# Mutations in a minibinder designed against endoribonuclease YbeY

The target is endoribonuclease YbeY from Mycobacteriales.

Target sequence: MSIEFINESGYDGVNEEMLIDVCSYALGCLDVNPDAECTITAVDLDTIADLHVRWMDLEGPTDVMSFPMDELTPGASAGRPDAVEAGPAMLGDIVLCPEFAQRQATAAGHSLGHELALLTVHGCLHLLGYDHTTAAEEKEMFGLQNELLADWYEDLAARGVSYQPKPSGPKAFPDAAERAELDKEVPGGGI

Starting binder sequence: RSKEVDVYVYVRDGRFYFVDNVDNPVFRRILRKRALLYLANSDNRSDFSADRLIKLRIRVYSF

Co-folded model of the target and the binder:
């Protein structure tokens, strides 16, 4: 995996090594091509709000946006279910807003690091085409997200690595309904 | 949540020009990668150094 991290947020509390580690872990678990490339960019509130209204027609900031690379759609058959290769060499971009994520972490009662790790896994799944437009899709995506994140903490423990302690409690690994409820308590939240 | 959007970019000498009055460097970086990849595809290649208006279809996700 070739994962680039760019911090343009002005937020010094973002752990680049952790975000690269969780992103690589999630993509590896999903059998993504080991030559795959991904960019993670941290941005401020104004920057992500601009992206949010421009691309989604939604006012205000958000926590994460994903921009999958379009190269595999035209004329490609690489996405067939029986293919050995999982996906494209260039997956695309994940854009995070650490200041907004801090608001979410505060509301949920866990660390910024945990929130950014959760959002990075969510962004990876979107790059791979997961979405949550139906109840079945929602259950699958949030279930996979939480499984990957929990397995990542076990992998950290096995390696003797700690970016933050594994959180406990119902808000740490939320399903879609729990996440929506938490988001109602976040100041300045879009959607 | 996702949306599919058509985006137009000018590419001149490997740089973005006239991309919707964008002063957002993240937006430009995202679009440039896609424009360059589009031009690298042999099916889309007509001129490597030409000034071009390129139409890109982009799927965007938010939480």
């Amino acid at each position: 995996m070739s994962i680039e991290f760019i911090n343009e947020s002005g937020y010094d509390g973002v752990n680049e090594e952790m975000l690269i580690d969780v992103c690589s872990y999630a993509l590896g678990c999903l059998d993504v091509n080991p030559d795959a490339e991904c960019t993670i960019t941290a941005v401020d509130l104004d920057t992500i709000a601009d992206l949010h209204v421009r691309w989604m027609d939604l006012e205000g900031p958000t926590d994460v946006m994903s921009f999958p690379m379009d190269e595999l759609t035209p004329g490609a058959s690489a996405g067939r279910p029986d293919a050995v290769e999982a996906g494209p060499a260039m997956l695309g971009d994940i854009v995070l807003c650490p200041e907004f994520a801090q608001r979410q972490a505060t509301a949920a009662g866990h660390s910024l690091g945990h929130e950014l790790a959760l959002l990075t896994v969510h962004g990876c799944l979107h790059l791979l085409g997961y979405d949550h437009t139906t109840a079945a899709e929602e259950k699958e995506m949030f279930g996979l997200q939480n499984e990957l994140l929990a397995d990542w903490y076990e992998d950290l423990a096995a390696r003797g690595v700690s970016y933050q302690p594994k959180p406990s409690g119902p808000k740490a690994f939320p399903d879609a309904a729990e996440r929506a409820e938490l988001d109602k308590e976040v100041p300045g939240g879009g959607i | 949540r996702s949306k599919e959007v058509d985006v137009y970019v000018y590419v001149r000498d490997g740089r973005f020009y006239f991309v919707d009055n964008v002063d957002n460097p993240v937006f430009r970086r995202i679009l440039r990668k896609r424009a360059l990849l589009y031009l690298a595809n042999s099916d889309n290649r007509s001129d490597f150094s030409a000034d071009r208006l390129i139409k890109l279809r982009i799927r965007v996700y938010s939480f």

Everything said here about structures and binding comes from computed predictions, not from measurements.

## 1. V26I + R34D + R57W + F63Y

This mutant suffered a large predicted loss, and the model could not place it reliably on the target. In the parent, helix residue R34 formed a salt bridge with target D93, so an aspartate there may have replaced attraction with repulsion. V26 had touched target T41 and T47, F63 had occupied a largely hydrophobic pocket, and R57 had no lasting contact. No single mutation could be blamed.

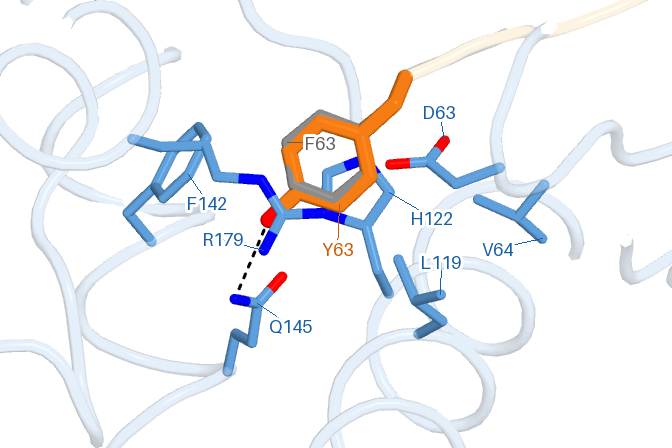
F63Y near target L119, H122 and F142, with the old side chain gray, the new one orange and target residues blue. In every panel, a dashed line is a polar contact in that particular model; only those that persist from model to model count as bonds in the text.

## 2. R1I

R1I was predicted to be neutral. At the start of the first strand, arginine had rested against target M56 and L58, with backbone hydrogen bonds to D131 and H132. Isoleucine kept the M56 and D131 contacts, suggesting that the positive charge was dispensable.

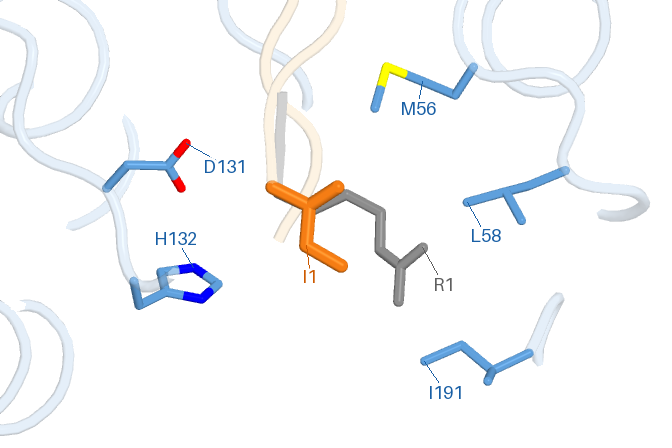
R1I beside target M56, L58, D131 and H132.

## 3. N24D + K33A + R57K + F63L

By the model, this mutant was far less likely to bind, and no dependable complex emerged. Loop residue N24 had hydrogen-bonded to target D50, which an aspartate might repel. K33A removed the side chain that linked the helix to target T39 and D93, while F63L took the aromatic ring from the pocket. Any of these could have contributed; position 57 had lacked a steady partner.

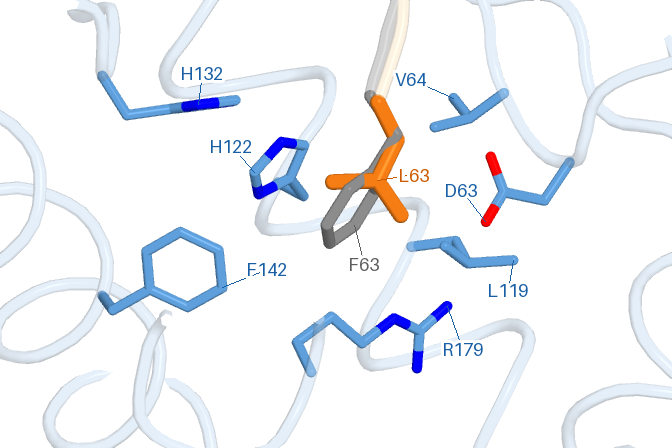
F63L among target V64, L119, H122 and F142.

## 4. R34Q

The mutant ranked level with the parent. Glutamine kept the hydrogen bond to the backbone of target P68, but gave up arginine's salt bridge with D93 and its contacts with F67 and M69. A salt bridge may contribute little on balance, since both charges must shed water to form it.

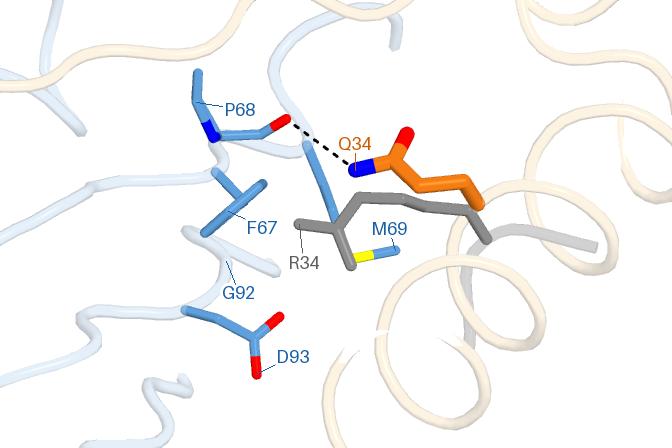
R34Q near target F67, P68, M69 and D93.

## 5. L37I

L37I left predicted binding essentially unchanged. Both side chains lay against target M69 from the binder's helix, and binder K33 additionally reached target M90. This hydrophobic contact appeared indifferent to where the side chain branched.

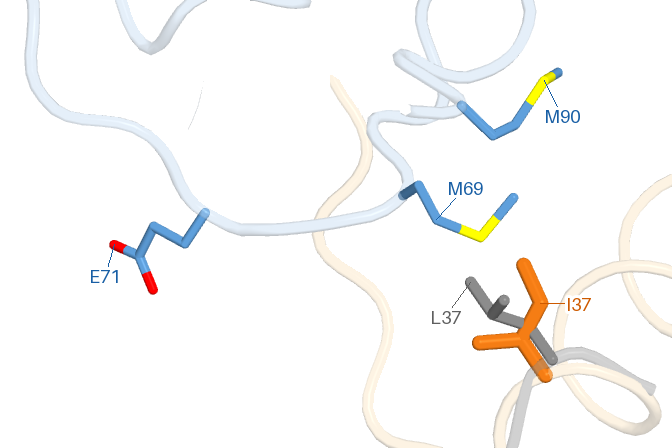
L37I beside target M69, E71 and M90.

## 6. V5H + R34I + L37I + S62Y

Together these mutations were predicted to be neutral. H5 preserved valine's contact with target W55 and added a hydrogen bond to its backbone, while Y62 reached target M56 and L58, which serine had at most grazed. I34 and I37 both touched target M69, but arginine's polar bonds were gone, and binder L31 and I58 left W55. Gains and losses may have cancelled.

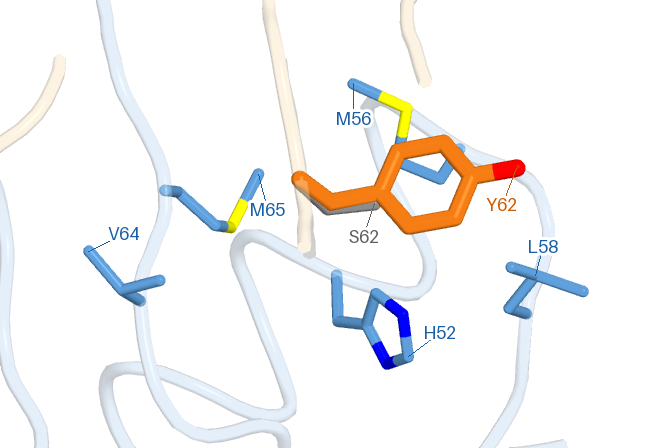
S62Y near target H52, M56 and L58.

## 7. F27D

F27D produced neither a predicted gain nor a loss. The phenylalanine, on the helix, had covered target L51 and W55. Aspartate instead formed a salt bridge with target R54 and a hydrogen bond to W55, polar interactions that plausibly compensated for the missing ring.

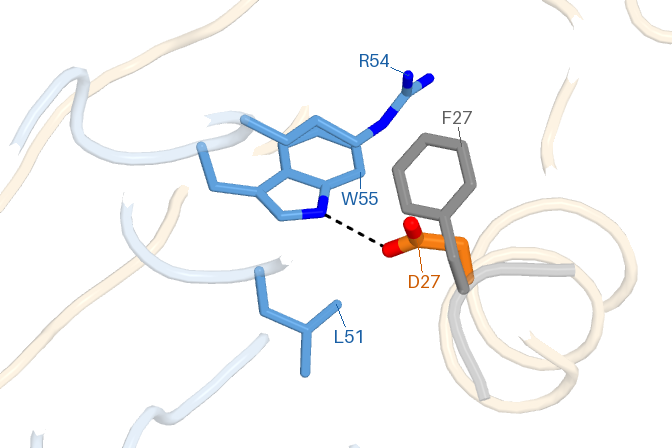
F27D beside target L51, R54 and W55.

## 8. R1Q + S2E + V7I + Y61F

This combination was predicted to diminish binding. S2 had hydrogen-bonded to target D131, whereas E2 set a negative charge beside it, a possible cause. Q1 lost target L58 and H132, and I7 still touched W55. On the third strand, F61 retained backbone pairing with target S66 but no longer nestled against it. The parent was retained.

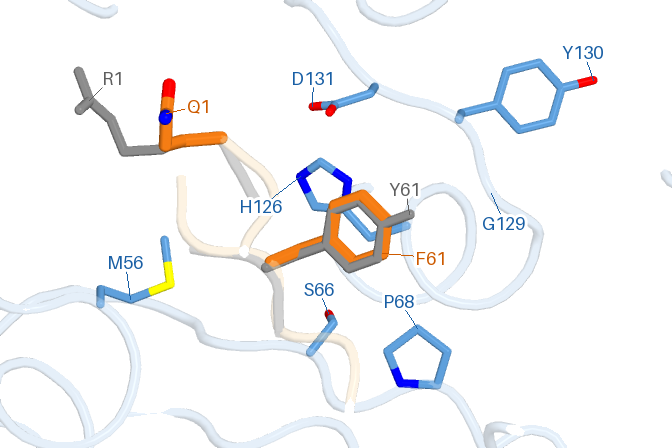
Y61F and R1Q near target M56, S66, P68, H126 and D131.

## 9. K3R

The model found no appreciable effect from K3R. Like lysine, arginine leaned on target M56 and formed a salt bridge with D57. Its additional hydrogen bond to the backbone of target W55 brought no evident benefit.

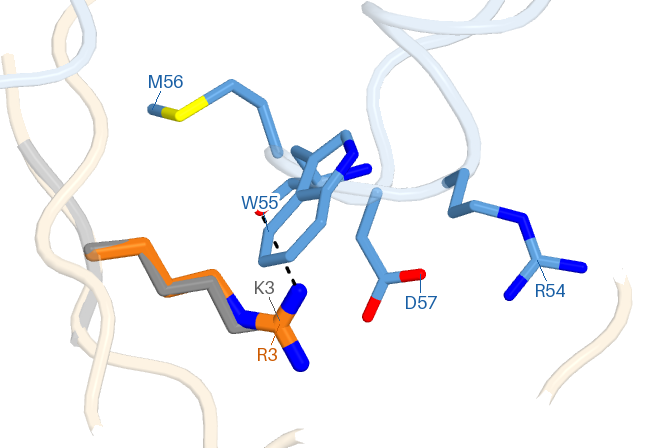
K3R beside target W55, M56 and D57.

## 10. V60I

V60I was predicted to be beneficial and became the new parent. Valine, on the third strand, had faced target W55, M56 and F67. Isoleucine engaged M56 and F67, and its extra carbon may have filled this hydrophobic patch more closely. The interface also shifted: binder V22 met W55 and N21 made a backbone hydrogen bond to target R54, while binder L31 and I58 lost W55.

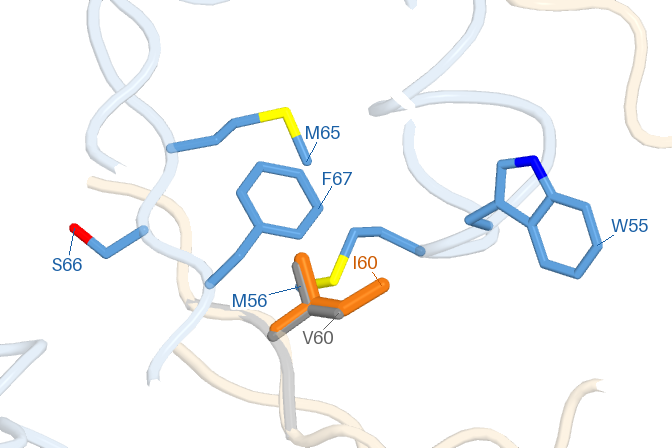
V60I against target W55, M56 and F67.

## 11. K3R + F27L + Y61F + F63W

The mutant ranked lower than the V60I parent. R3 lacked lysine's salt bridge with target D57, and L27 held target L51 and W55 but fell short of F67. F61 matched tyrosine's contacts, and W63 kept the pocket contacts while adding target L118. The contacts identified no clear cause, although Y61F had now appeared in two predicted losses.

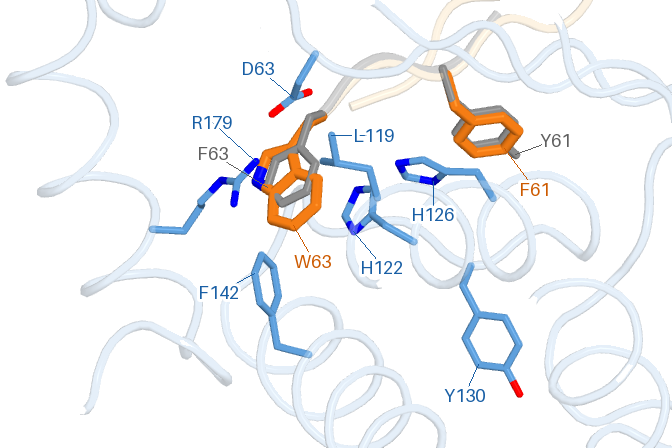
F63W and Y61F near target L119, H122, H126 and F142.

## 12. K3R + Y10D + F27M + F63Y

By the model, this mutant was about as likely to bind as the parent. M27 reproduced phenylalanine's contacts with target L51, W55 and F67, while Y63 stayed in the pocket and hydrogen-bonded to target Q145. R3 exchanged the salt bridge with target D57 for a bond to W55's backbone, and position 10 remained unengaged. F63Y was therefore unlikely to explain the first mutant's loss by itself.

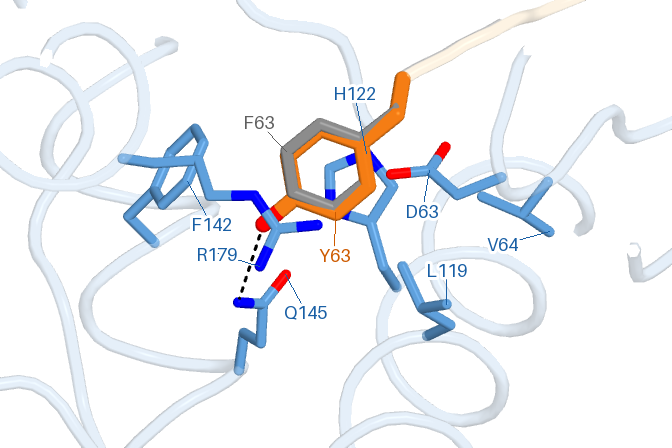
F63Y among target L119, H122, F142 and Q145.

## 13. V22L + I30L + Y61M + F63I

These mutations were predicted to be strongly deleterious. L22 still touched target W55, L30 kept F67 and D93, and M61 preserved tyrosine's contacts. The conspicuous change was at I63, which held target V64 and H122 but lost D63, L119, F142, R179 and the backbone pairing with V64. An underfilled pocket was a likely explanation, though this mutation was not tested alone.

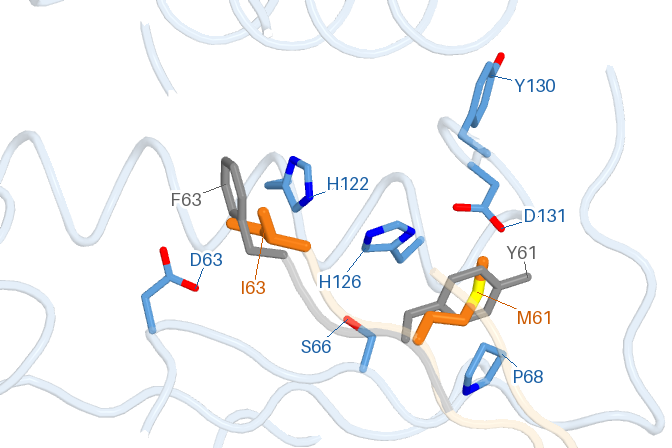
F63I and Y61M near target D63, S66, H122 and H126.

## 14. N24L + I58V + S62D + F63Y

This combination was predicted to boost binding, and all four mutations passed into the new parent. D62 hydrogen-bonded to target H52 and pressed against H52 and M56, which serine had only brushed. Y63 occupied the pocket, its backbone now bonding to target H132 instead of V64. L24 gave up hydrogen bonds to target T47 and D50 but kept L51, and V58 largely withdrew from F67. Meanwhile, binder V26 settled against target T41, V43 and V95. The credit could not be divided among the mutations.

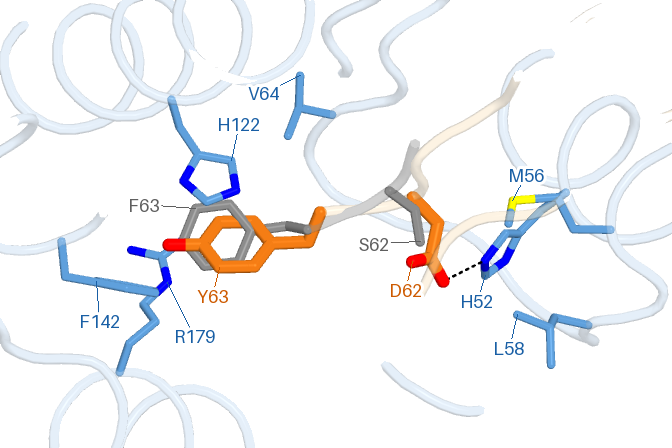
F63Y and S62D near target H52, M56, H122 and F142.

## 15. V26H

V26H alone caused a large predicted loss. Valine had fitted against T41, V43 and V95 on the target's strands, whereas histidine merely skimmed T41 and D93. Binder R29 lost target I6 and E8, and K33 lost its hydrogen bond to T39. The larger, polar ring probably did not fit and disturbed the seating of the helix.

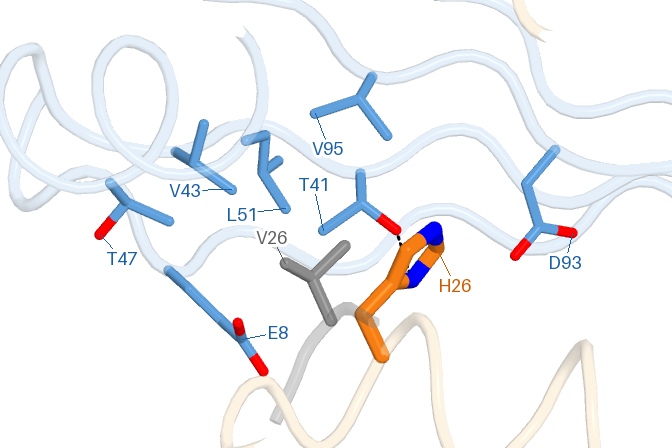
V26H near target T41, V43, D93 and V95.

## 16. S2R + D23T + F27M + R34Q

The predicted effect was neutral. T23 abandoned aspartate's salt bridge with target R54, and Q34 lost arginine's hydrogen bonds to the backbone of F67 and P68 while keeping M69. M27 again stood in for phenylalanine, and R2, like serine, hardly reached the target. The lost polar bonds appeared expendable in this setting.

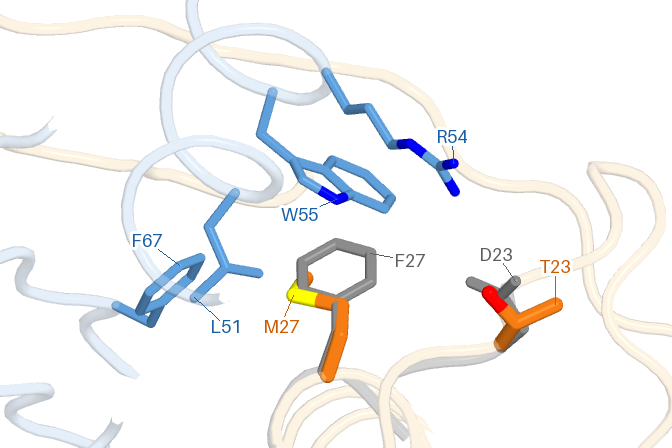
F27M and D23T near target L51, R54, W55 and F67.

## 17. R1F + P25A + V26I + D62S

This mutant ranked far lower than the parent. I26 touched target T41 and V95 but lost V43. S62 kept the hydrogen bond to target H52 without aspartate's close fit against it. F1 traded target L58 for D131 and H132, and A25 lost proline's marginal contact with E8. V26I was a reasonable suspect, since every mutant with a larger residue there fared badly, but it was never isolated.

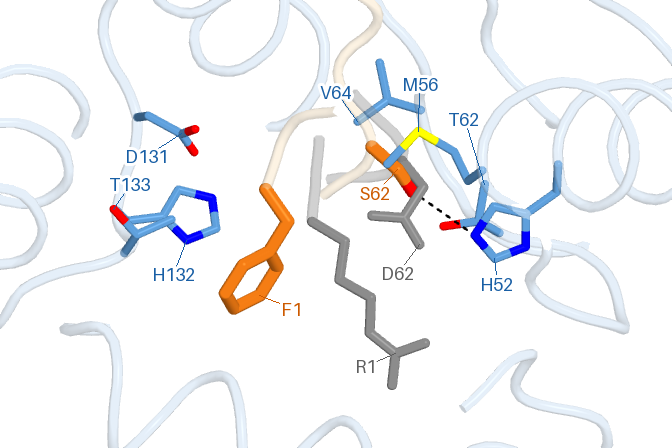
D62S and R1F near target H52, M56, D131 and H132.

## The final design

The best design was mutant 14, carrying N24L + I58V + V60I + S62D + F63Y. By the model, it was far more likely to bind than the starting binder, and its interface was predicted with confidence.

Final binder sequence: RSKEVDVYVYVRDGRFYFVDNVDLPVFRRILRKRALLYLANSDNRSDFSADRLIKLRVRIYDY

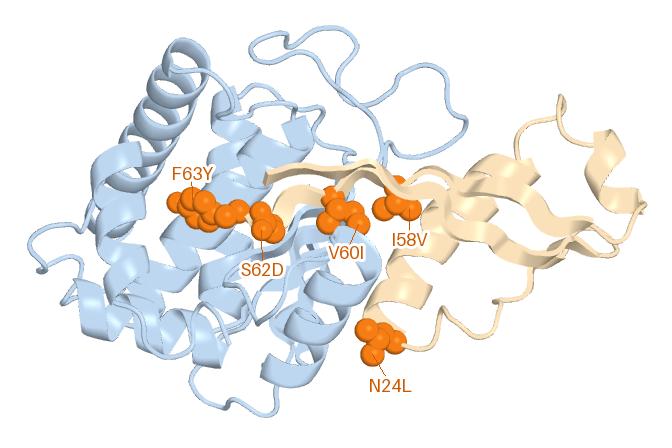
The whole final complex, with the target pale blue, the binder pale orange and side chains that differ from the start as orange spheres.

## What the target wants from a binder

The predictions favored an interface built on the binder's third strand and helix. On the strand, they favored isoleucine at 60 against target W55, M56 and F67, and tyrosine at 61, paired through its backbone with target S66. Aspartate at 62, facing target H52, belonged to a beneficial combination. Position 63 suited phenylalanine or tyrosine, in the pocket lined by target V64, L119, H122 and F142.

On the helix, the predictions favored a compact valine at 26, against target T41, V43 and V95. The best design also retained I30 against target F67 and K33 paired with target D93. Binder positions 1, 3, 27, 34 and 37 accepted substitutions with little predicted effect, and extra polar bonds did not reliably help.

The clearest thing to avoid was histidine at 26. On weaker evidence from combined mutations, the predictions also disfavored isoleucine at 26, leucine, isoleucine or tryptophan at 63, replacement of Y61, and acidic side chains at binder positions 2, 24 and 34, next to target D131, D50 and D93, respectively.